The target is a bacterial ribbon-helix-helix protein of the CopG family.

Target sequence: MNVSIGERWETYVEALLKTGRYGSASEIVREGLRLVEEREAKLAALRETIDAAIAEDKWHTMEEVEAQLEADLDAWEAKAAKV

Starting minibinder sequence: MSIKKKRKISKEFLKILREGIKKAKKILKKKGIDDNPENIARVLLSKNGDGDGDVDDFLVKLQNVLDAVAAAADDDDEDFLLKLKYYSKHAFQV

Predicted complex (target, then binder):
């Protein structure tokens, strides 16, 4: 497979190599692909949970969510103060 | 995780939800589709809902917040993480 990443990314890779933190352009590209793979897996998992929520059909307004989070934060603050 | 940090994360989380819901409602209105919670959720699942289409800000921002909480969480923070996860997928009642 032949890939052109363009001048912007080529310049960036050259700058990263000059830092000395990476041993080769290939190392930088492989690290980038690993991060993309991890991110794609997490996004897929999140989409699955939203699909499950559609089936569950339990919904809250943003006002309810904000109120509940504020109440929880107040309770957690009070708990931390007792310790 | 400190309570101050939890409050800051909570504000960012709510902002992400509000912006995502607002955008989804606009898309549904343009299509003449009812903006019930299921339809809002389905728009938020879609990567190809607008013209530029290649980045979905809502899911990425949401996952970034959840990752940050998970990385910083200790045993006492499990409830906080679980609450954020729950509301991230159930906050769409109009």
């Amino acid at each position: 497979m032949n890939v052109s990443i363009g001048e912007r990314w080529e310049t960036y890779v050259e700058a990263l190599l000059k830092t000395g933190r990476y041993g080769s352009a290939s190392e930088i590209v492989r690290e980038g692909l690993r991060l993309v793979e991890e991110r794609e897996a997490k996004l897929a998992a999140l989409r699955e949970t939203i699909d499950a929520a559609i089936a569950e059909d339990k919904w809250h307004t943003m006002e309810e969510v904000e109120a509940q989070l504020e109440a929880d934060l107040d309770a957690w603050e009070a708990k931390a103060a007792k310790v | 995780m400190s309570i101050k940090k939890k409050r800051k994360i909570s504000k960012e989380f709510l902002k992400i939800l509000r912006e995502g819901i607002k955008k989804a409602k606009k898309i549904l209105k343009k299509k003449g589709i009812d903006d019930n919670p299921e339809n809002i959720a389905r728009v938020l699942l879609s990567k190809n809902g607008d013209g530029d289409g290649d980045v979905d800000d809502f899911l990425v921002k949401l996952q970034n917040v959840l990752d940050a909480v998970a990385a910083a969480a200790d045993d006492d923070d499990e409830d906080f993480l679980l609450k954020l996860k729950y509301y991230s997928k159930h906050a769409f009642q109009v």

All structures and effects on binding here are computed rather than measured, and each verdict reflects how a structure prediction model scores the interface.

## Step 1: F92M

The starting design is the first reference, and replacing its F92 with methionine leaves predicted affinity about level. Either side chain reaches from the binder's C-terminal loop to target W59, which suggests that a flexible nonpolar group can stand in for the ring. The reference keeps F92.

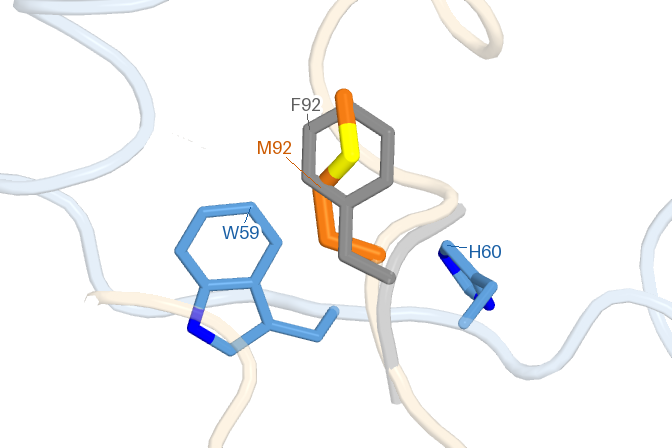
F92M beside target W59 and H60, with the old side chain in gray, the new one in orange and target residues in blue. Dashes in these pictures mark polar contacts in a single prediction; the discussion ignores those that don't recur across predictions.

## Step 2: V60P

With V60P, in binder helix 3, predicted affinity rises. Valine rests against target R39 and L43, whereas proline only grazes them, and binder L45 gains a contact with target D51. The lighter local contact does not explain the gain, though proline's rigid backbone may help set the helix's position. This variant becomes the reference.

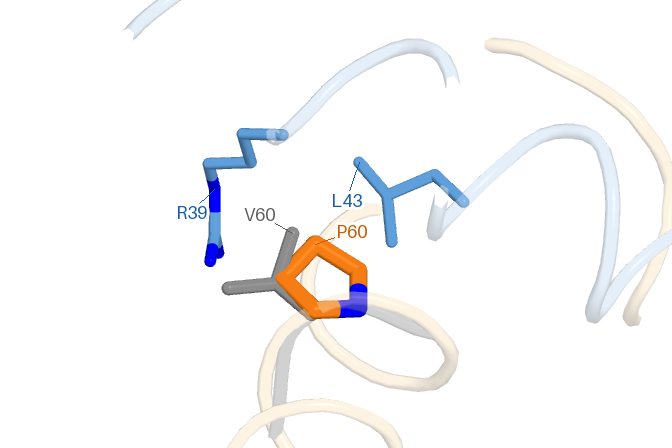
V60P with target R39 and L43.

## Step 3: F13Y, R42V, D79T and F92A

Together, these four replacements make a far poorer predicted binder. In the reference, binder F13 meets target L69, R42 meets I54, D79 brushes W76 and F92 lies against W59. The variant cannot be placed reliably, so its contacts are unknown. Shrinking F92 to alanine may uncover target W59, but no single replacement can be blamed. None is kept.

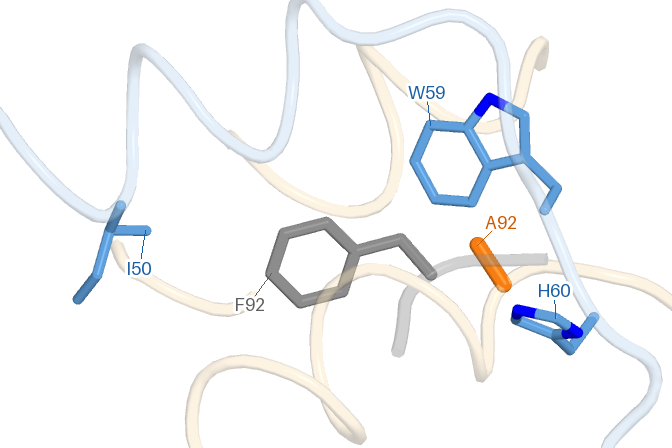
F92A with target I50, W59 and H60.

## Step 4: R7W

R7W, in binder helix 1, is expected neither to help nor to hurt. Arginine forms salt bridges with target E70, D74 and E77 and touches L73. Tryptophan gives up the bridges and lies against E70 and L73, so its broad ring may make up for the lost charge pairing. The reference retains R7.

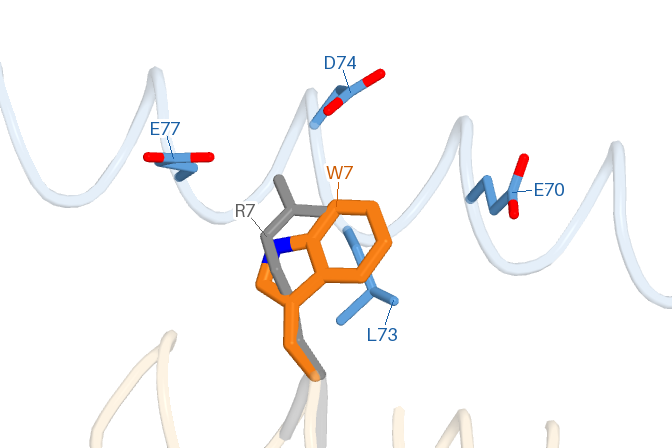
R7W among target E70, L73, D74 and E77.

## Step 5: K5E, N36S, D56E and P60V

Predicted affinity falls with this set. Binder positions 5 and 36 have no lasting target contact before or after. In helix 3, the new E56 forms a salt bridge with target R47, and the restored V60 again presses on R39 and L43, while binder Y87 loses target H60. Undoing the proline is a plausible cause, given step 2, though the other replacements may contribute. The reference stands.

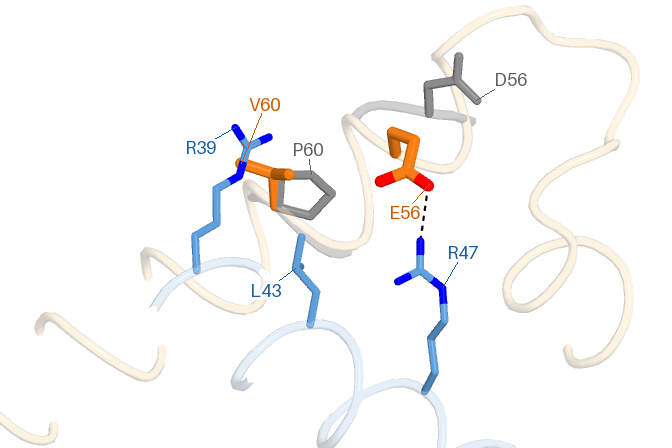
P60V and D56E with target R39, L43 and R47.

## Step 6: Q63L

Q63L, in binder helix 3, yields a better predicted binder. Glutamine contacts target K42 and L43; leucine keeps both and adds R39, while binder D67 gains contact with K42. Arginine and lysine carry their charges on long hydrocarbon stems, which together with L43 probably offer leucine a suitably greasy surface. L63 joins P60 in the new reference.

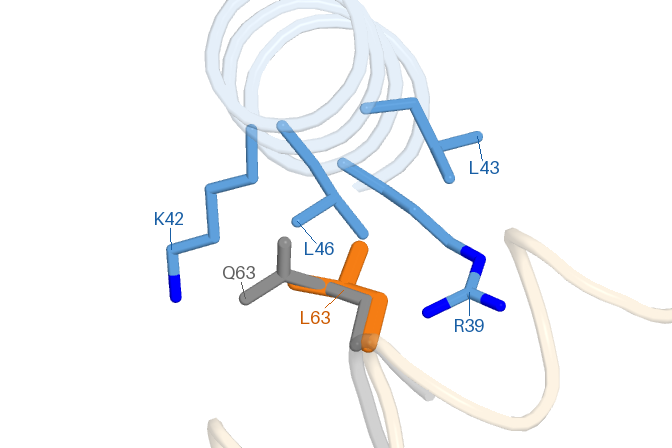
Q63L with target R39, K42, L43 and L46.

## Step 7: Q93K

Predicted affinity hardly moves with Q93K, in the binder's C-terminal loop. Both residues lie along target W59, H60 and T61 and make a main-chain hydrogen bond with the H60 backbone. Lysine, also long and flexible, seems to fill the same role, and its charge finds no partner. Q93 stays.

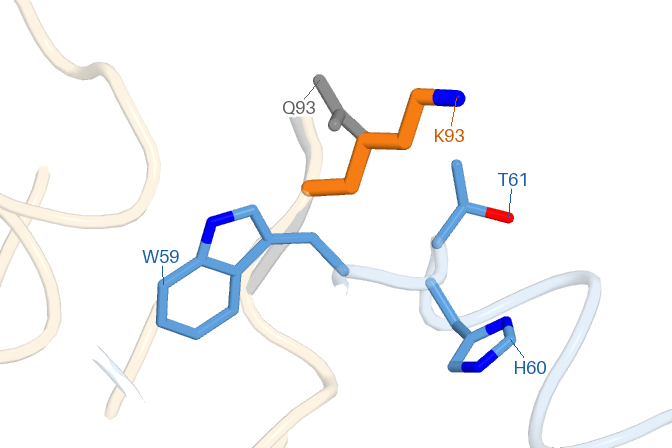
Q93K beside target W59, H60 and T61.

## Step 8: I3Q

By the score, I3Q in binder helix 1 is on a par with the reference. Isoleucine sits against target L73, W76 and E77. Glutamine still touches W76 and E77 and hydrogen-bonds to the backbone of L73, apparently an even trade of nonpolar contact for polar. The replacement is not carried forward.

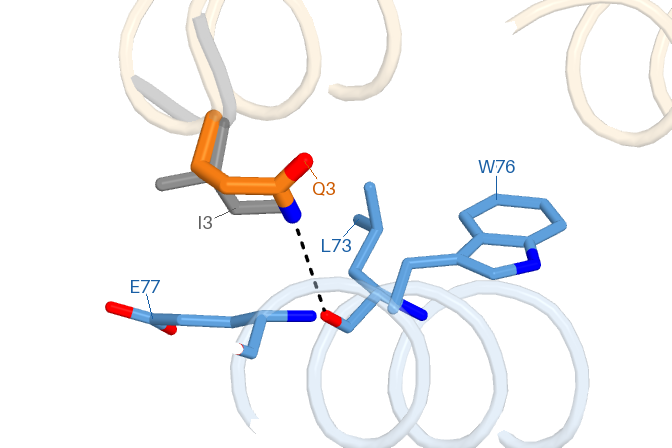
I3Q with target L73, W76 and E77.

## Step 9: P37N

The replacement P37N, in binder helix 2, is expected to hurt. Both residues touch target W59, but contacts shift elsewhere: among other changes, binder R42 gains a salt bridge to target D51, while binder D67 and K89 lose target K42 and I50, respectively. Proline's nonpolar ring may suit tryptophan better than an amide does, or its rigidity may steady the helix. The reference keeps P37.

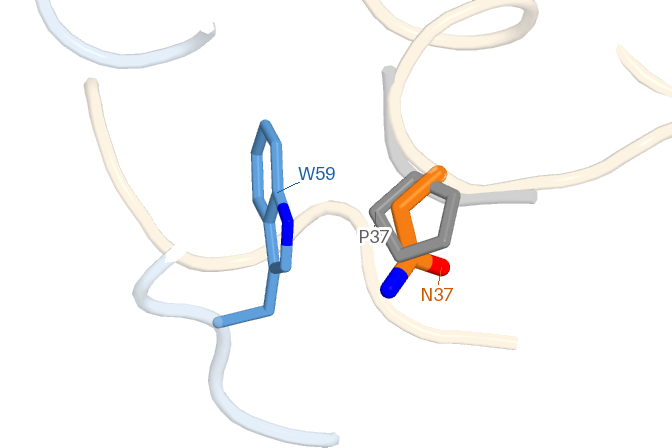
P37N next to target W59.

## Step 10: L62N, K83N, S88L and Q93E

This combination is far inferior by the score. In the reference, binder L62 meets target L46, K83 pairs with D72, S88 skims I50 and Q93 runs along W59, H60 and T61. No dependable bound arrangement emerges for the variant. Putting a polar group by target L46 and removing the charge facing D72 could both be costly, but the four effects cannot be separated. All are dropped.

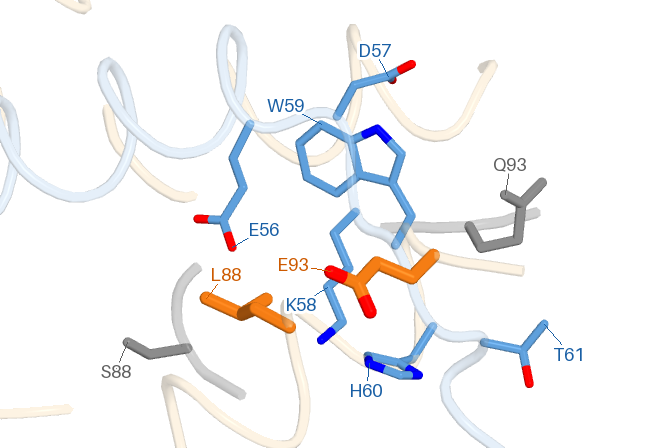
Q93E and S88L, with the variant laid onto the reference pose, near target E56 through T61.

## Step 11: Q93Y

Q93Y makes a poorer predicted binder. Tyrosine still touches target W59 and T61 but loses H60, including the backbone hydrogen bond, although binder F92 gains target I50. Lysine preserves that bond in step 7 at no evident cost, so the bulky ring probably disturbs how the loop lines up with the target. Q93 remains.

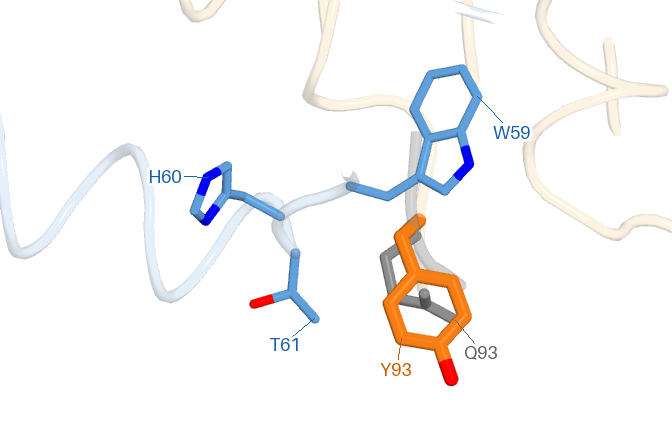
Q93Y with target W59, H60 and T61.

## Step 12: R18L

Predicted affinity falls sharply with R18L, in binder helix 1. Arginine lies against target M62 and forms a salt bridge with E66; leucine touches both but cannot pair with the charge. The binder shifts, its L14 and L17 leaving target M62 and its I3 leaving L73, and new contacts, including a bridge from binder K11 to target E70, do not compensate. The bridge to E66 thus appears to hold the helix in register. R18 is retained.

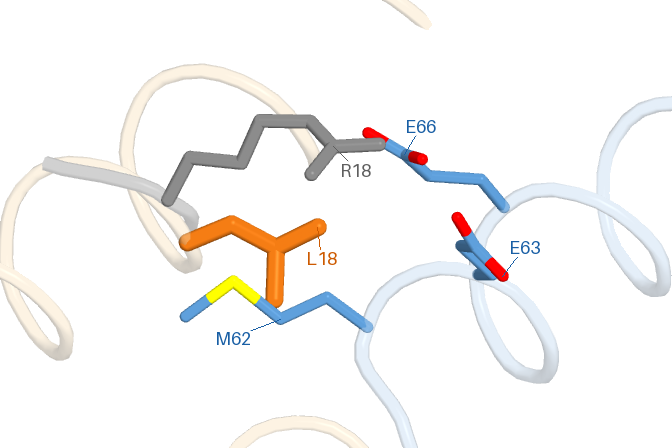
R18L with target M62, E63 and E66.

## Step 13: R18K, E38N, L45A and L63N

These four replacements are expected to hurt as a group. Binder K18 preserves the salt bridge to target E66, and N38 still meets I54. However, A45 keeps only target I50, losing R47 and D51, and N63 keeps only L43, losing R39 and K42. Removing the two leucines is a likely source of the decline, though neither is tested alone. The reference is unchanged.

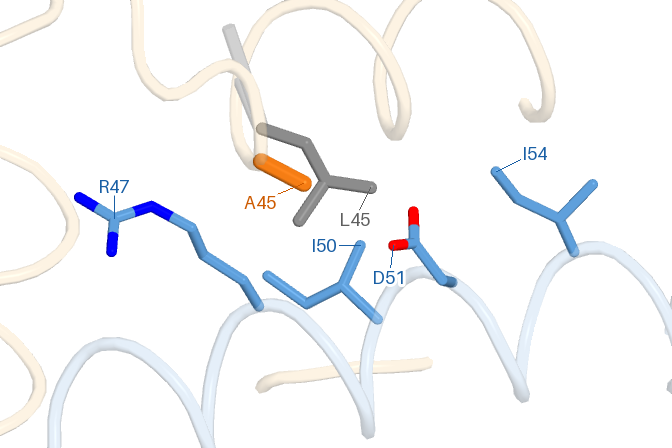
L45A with target R47, I50, D51 and I54.

## Step 14: I3M, E38A, A41V and D79E

The variant with these replacements is superior by the score. Binder M3, A38 and E79 touch the same target residues as their predecessors. In helix 2, V41 reaches target I50 and W59 as well as the I54 that alanine meets, and elsewhere binder K89 trades contact with target I50 for a salt bridge to E56. Fuller nonpolar packing at position 41 is a reasonable explanation, but the credit belongs to the set. All four enter the new reference.

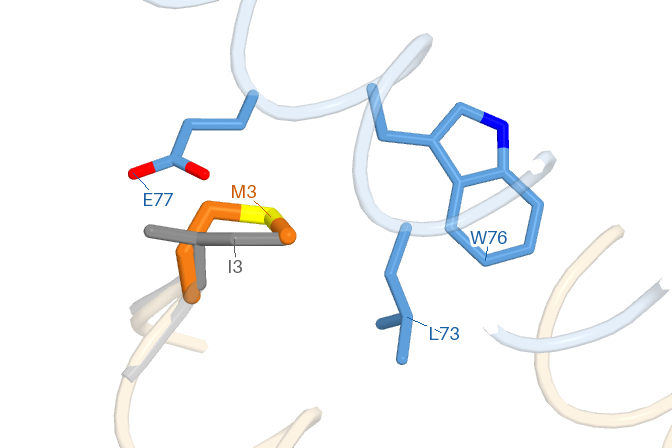
I3M with target L73, W76 and E77.

## Step 15: Q93K

Tried on the updated reference, Q93K again leaves predicted affinity essentially unchanged. Lysine maintains the contacts with target W59, H60 and T61 and the backbone hydrogen bond, though binder Y87 loses touch with H60. This supports the idea that main-chain pairing matters more here than the choice between amide and amine. Glutamine is kept.

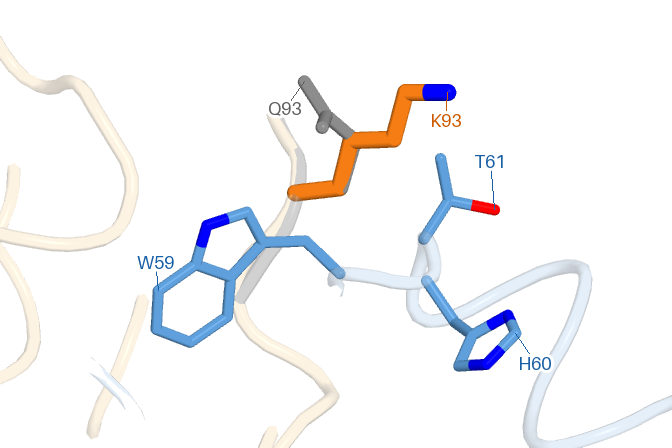
Q93K alongside target W59, H60 and T61.

## Step 16: K47E

Reversing a binder loop charge with K47E gives a comparable predicted binder. Lysine sits near the similarly positive target R47, whereas glutamate touches it and forms a salt bridge. Meanwhile, binder R7 loses its bridge to target E70. The two changes may cancel, or charge pairing at this loop may simply be worth little. K47 stays in the reference.

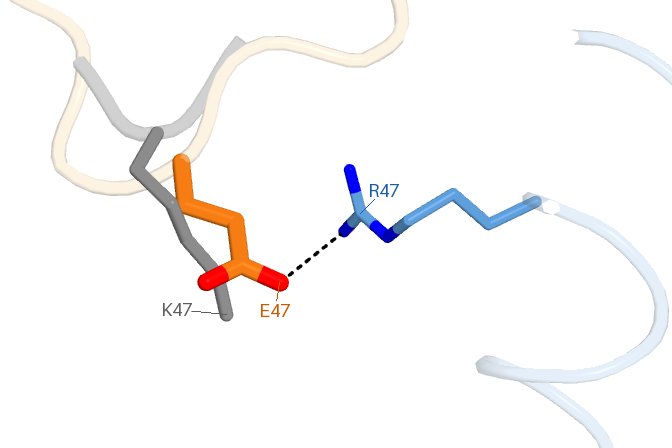
Binder K47E beside target R47.

## Step 17: R7N, R18W, L63W and L84I

With these replacements, predicted affinity falls steeply. In the reference, binder R7 and R18 pair with the target's acidic residues, L63 nestles among target R39, K42, L43 and L46, and L84 meets L69. The variant's placement is too uncertain to read contacts from. Losing the charge at position 18 echoes step 12, and tryptophan may crowd position 63, but neither is isolated. The set is discarded.

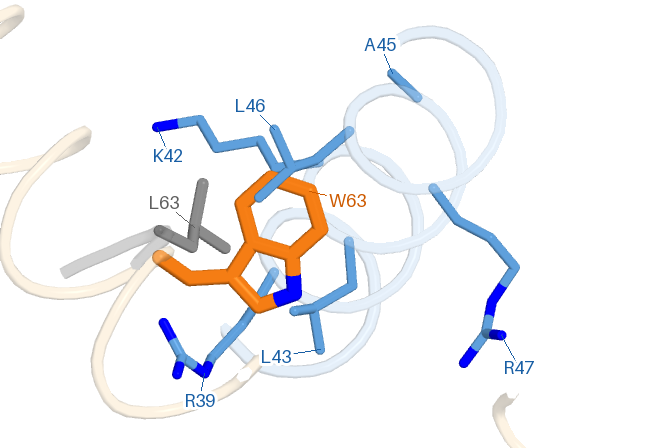
L63W, with the variant laid onto the reference pose, among target R39, K42, L43 and L46.

## Step 18: Y86E

Y86E, in binder helix 4, roughly ties with the reference by the score. Tyrosine leans on target H60 and hydrogen-bonds to it, while glutamate finds no consistent partner. Binder Y87 also leaves H60 but bonds to target D72, and binder L66 and K83 gain target L46 and W76, respectively. These gains may offset the loss, or the tyrosine may contribute little. Y86 is retained.

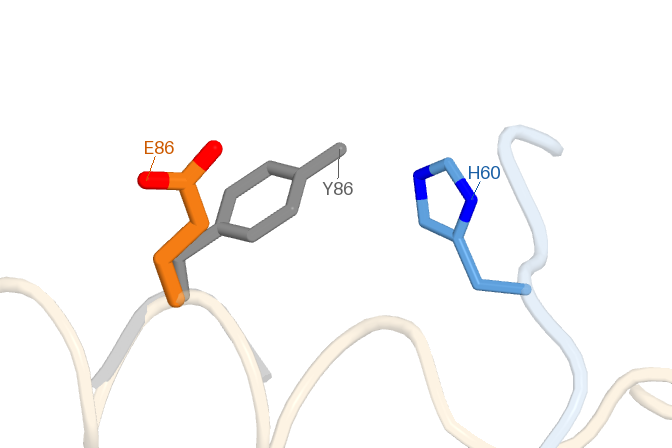
Y86E next to target H60.

## Step 19: K47Q

K47Q is expected to make little difference. Neutral glutamine in this binder loop rests against target R47 and removes the neighboring like charge. Since positive, negative and neutral side chains all fare alike, the apparent repulsion probably costs little. The reference stays as it is.

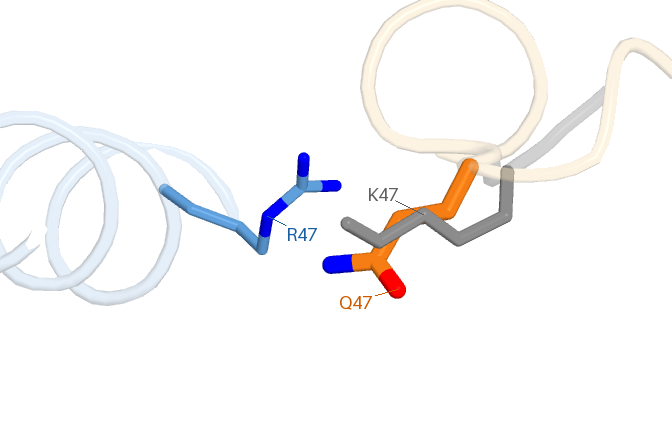
Binder K47Q beside target R47.

## The resulting design

The best design is the reference from step 14, a far better predicted binder than the start, with a confidently modelled interface. It carries I3M, E38A, A41V, V60P, Q63L and D79E.

Final sequence: MSMKKKRKISKEFLKILREGIKKAKKILKKKGIDDNPANIVRVLLSKNGDGDGDVDDFLPKLLNVLDAVAAAADDDDEEFLLKLKYYSKHAFQV

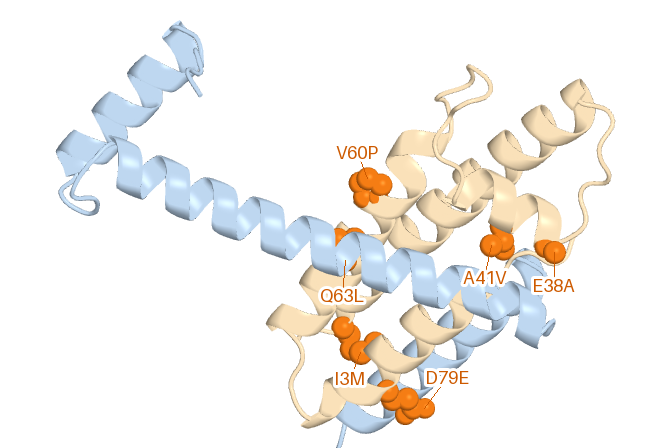
The final complex, with the target in pale blue, the binder in pale orange and side chains that differ from the start as orange spheres.

## What this target wants from a binder

The predictions favor moderately sized nonpolar side chains along the target helix that bears L43, L46, I50 and I54. Binder V41, L45, L59, L62 and L63 cover this surface, with the clearest evidence for leucine at 63; valine at 41 is supported only as part of a group. Proline is preferred over valine at binder position 60, and over asparagine at 37, which faces target W59.

Along the target's acidic helix, the predictions favor a positive residue at binder position 18 to pair with target E66, with nonpolar binder L14, L17 and I21 around target M62. Against the target loop from W59 to T61, they favor a sizeable nonpolar residue at binder position 92 and a flexible one, glutamine or lysine, at 93 that preserves the backbone bond to target H60.

Binder positions 3, 7, 47 and 86 tolerate the single replacements tried, and an added salt bridge does not by itself ensure higher predicted affinity. The predictions argue against trading the charge at binder position 18 for a hydrophobic group or placing an aromatic ring at 93. Less certainly, because the evidence comes from combined replacements, they also disfavor making the interface leucines small or polar.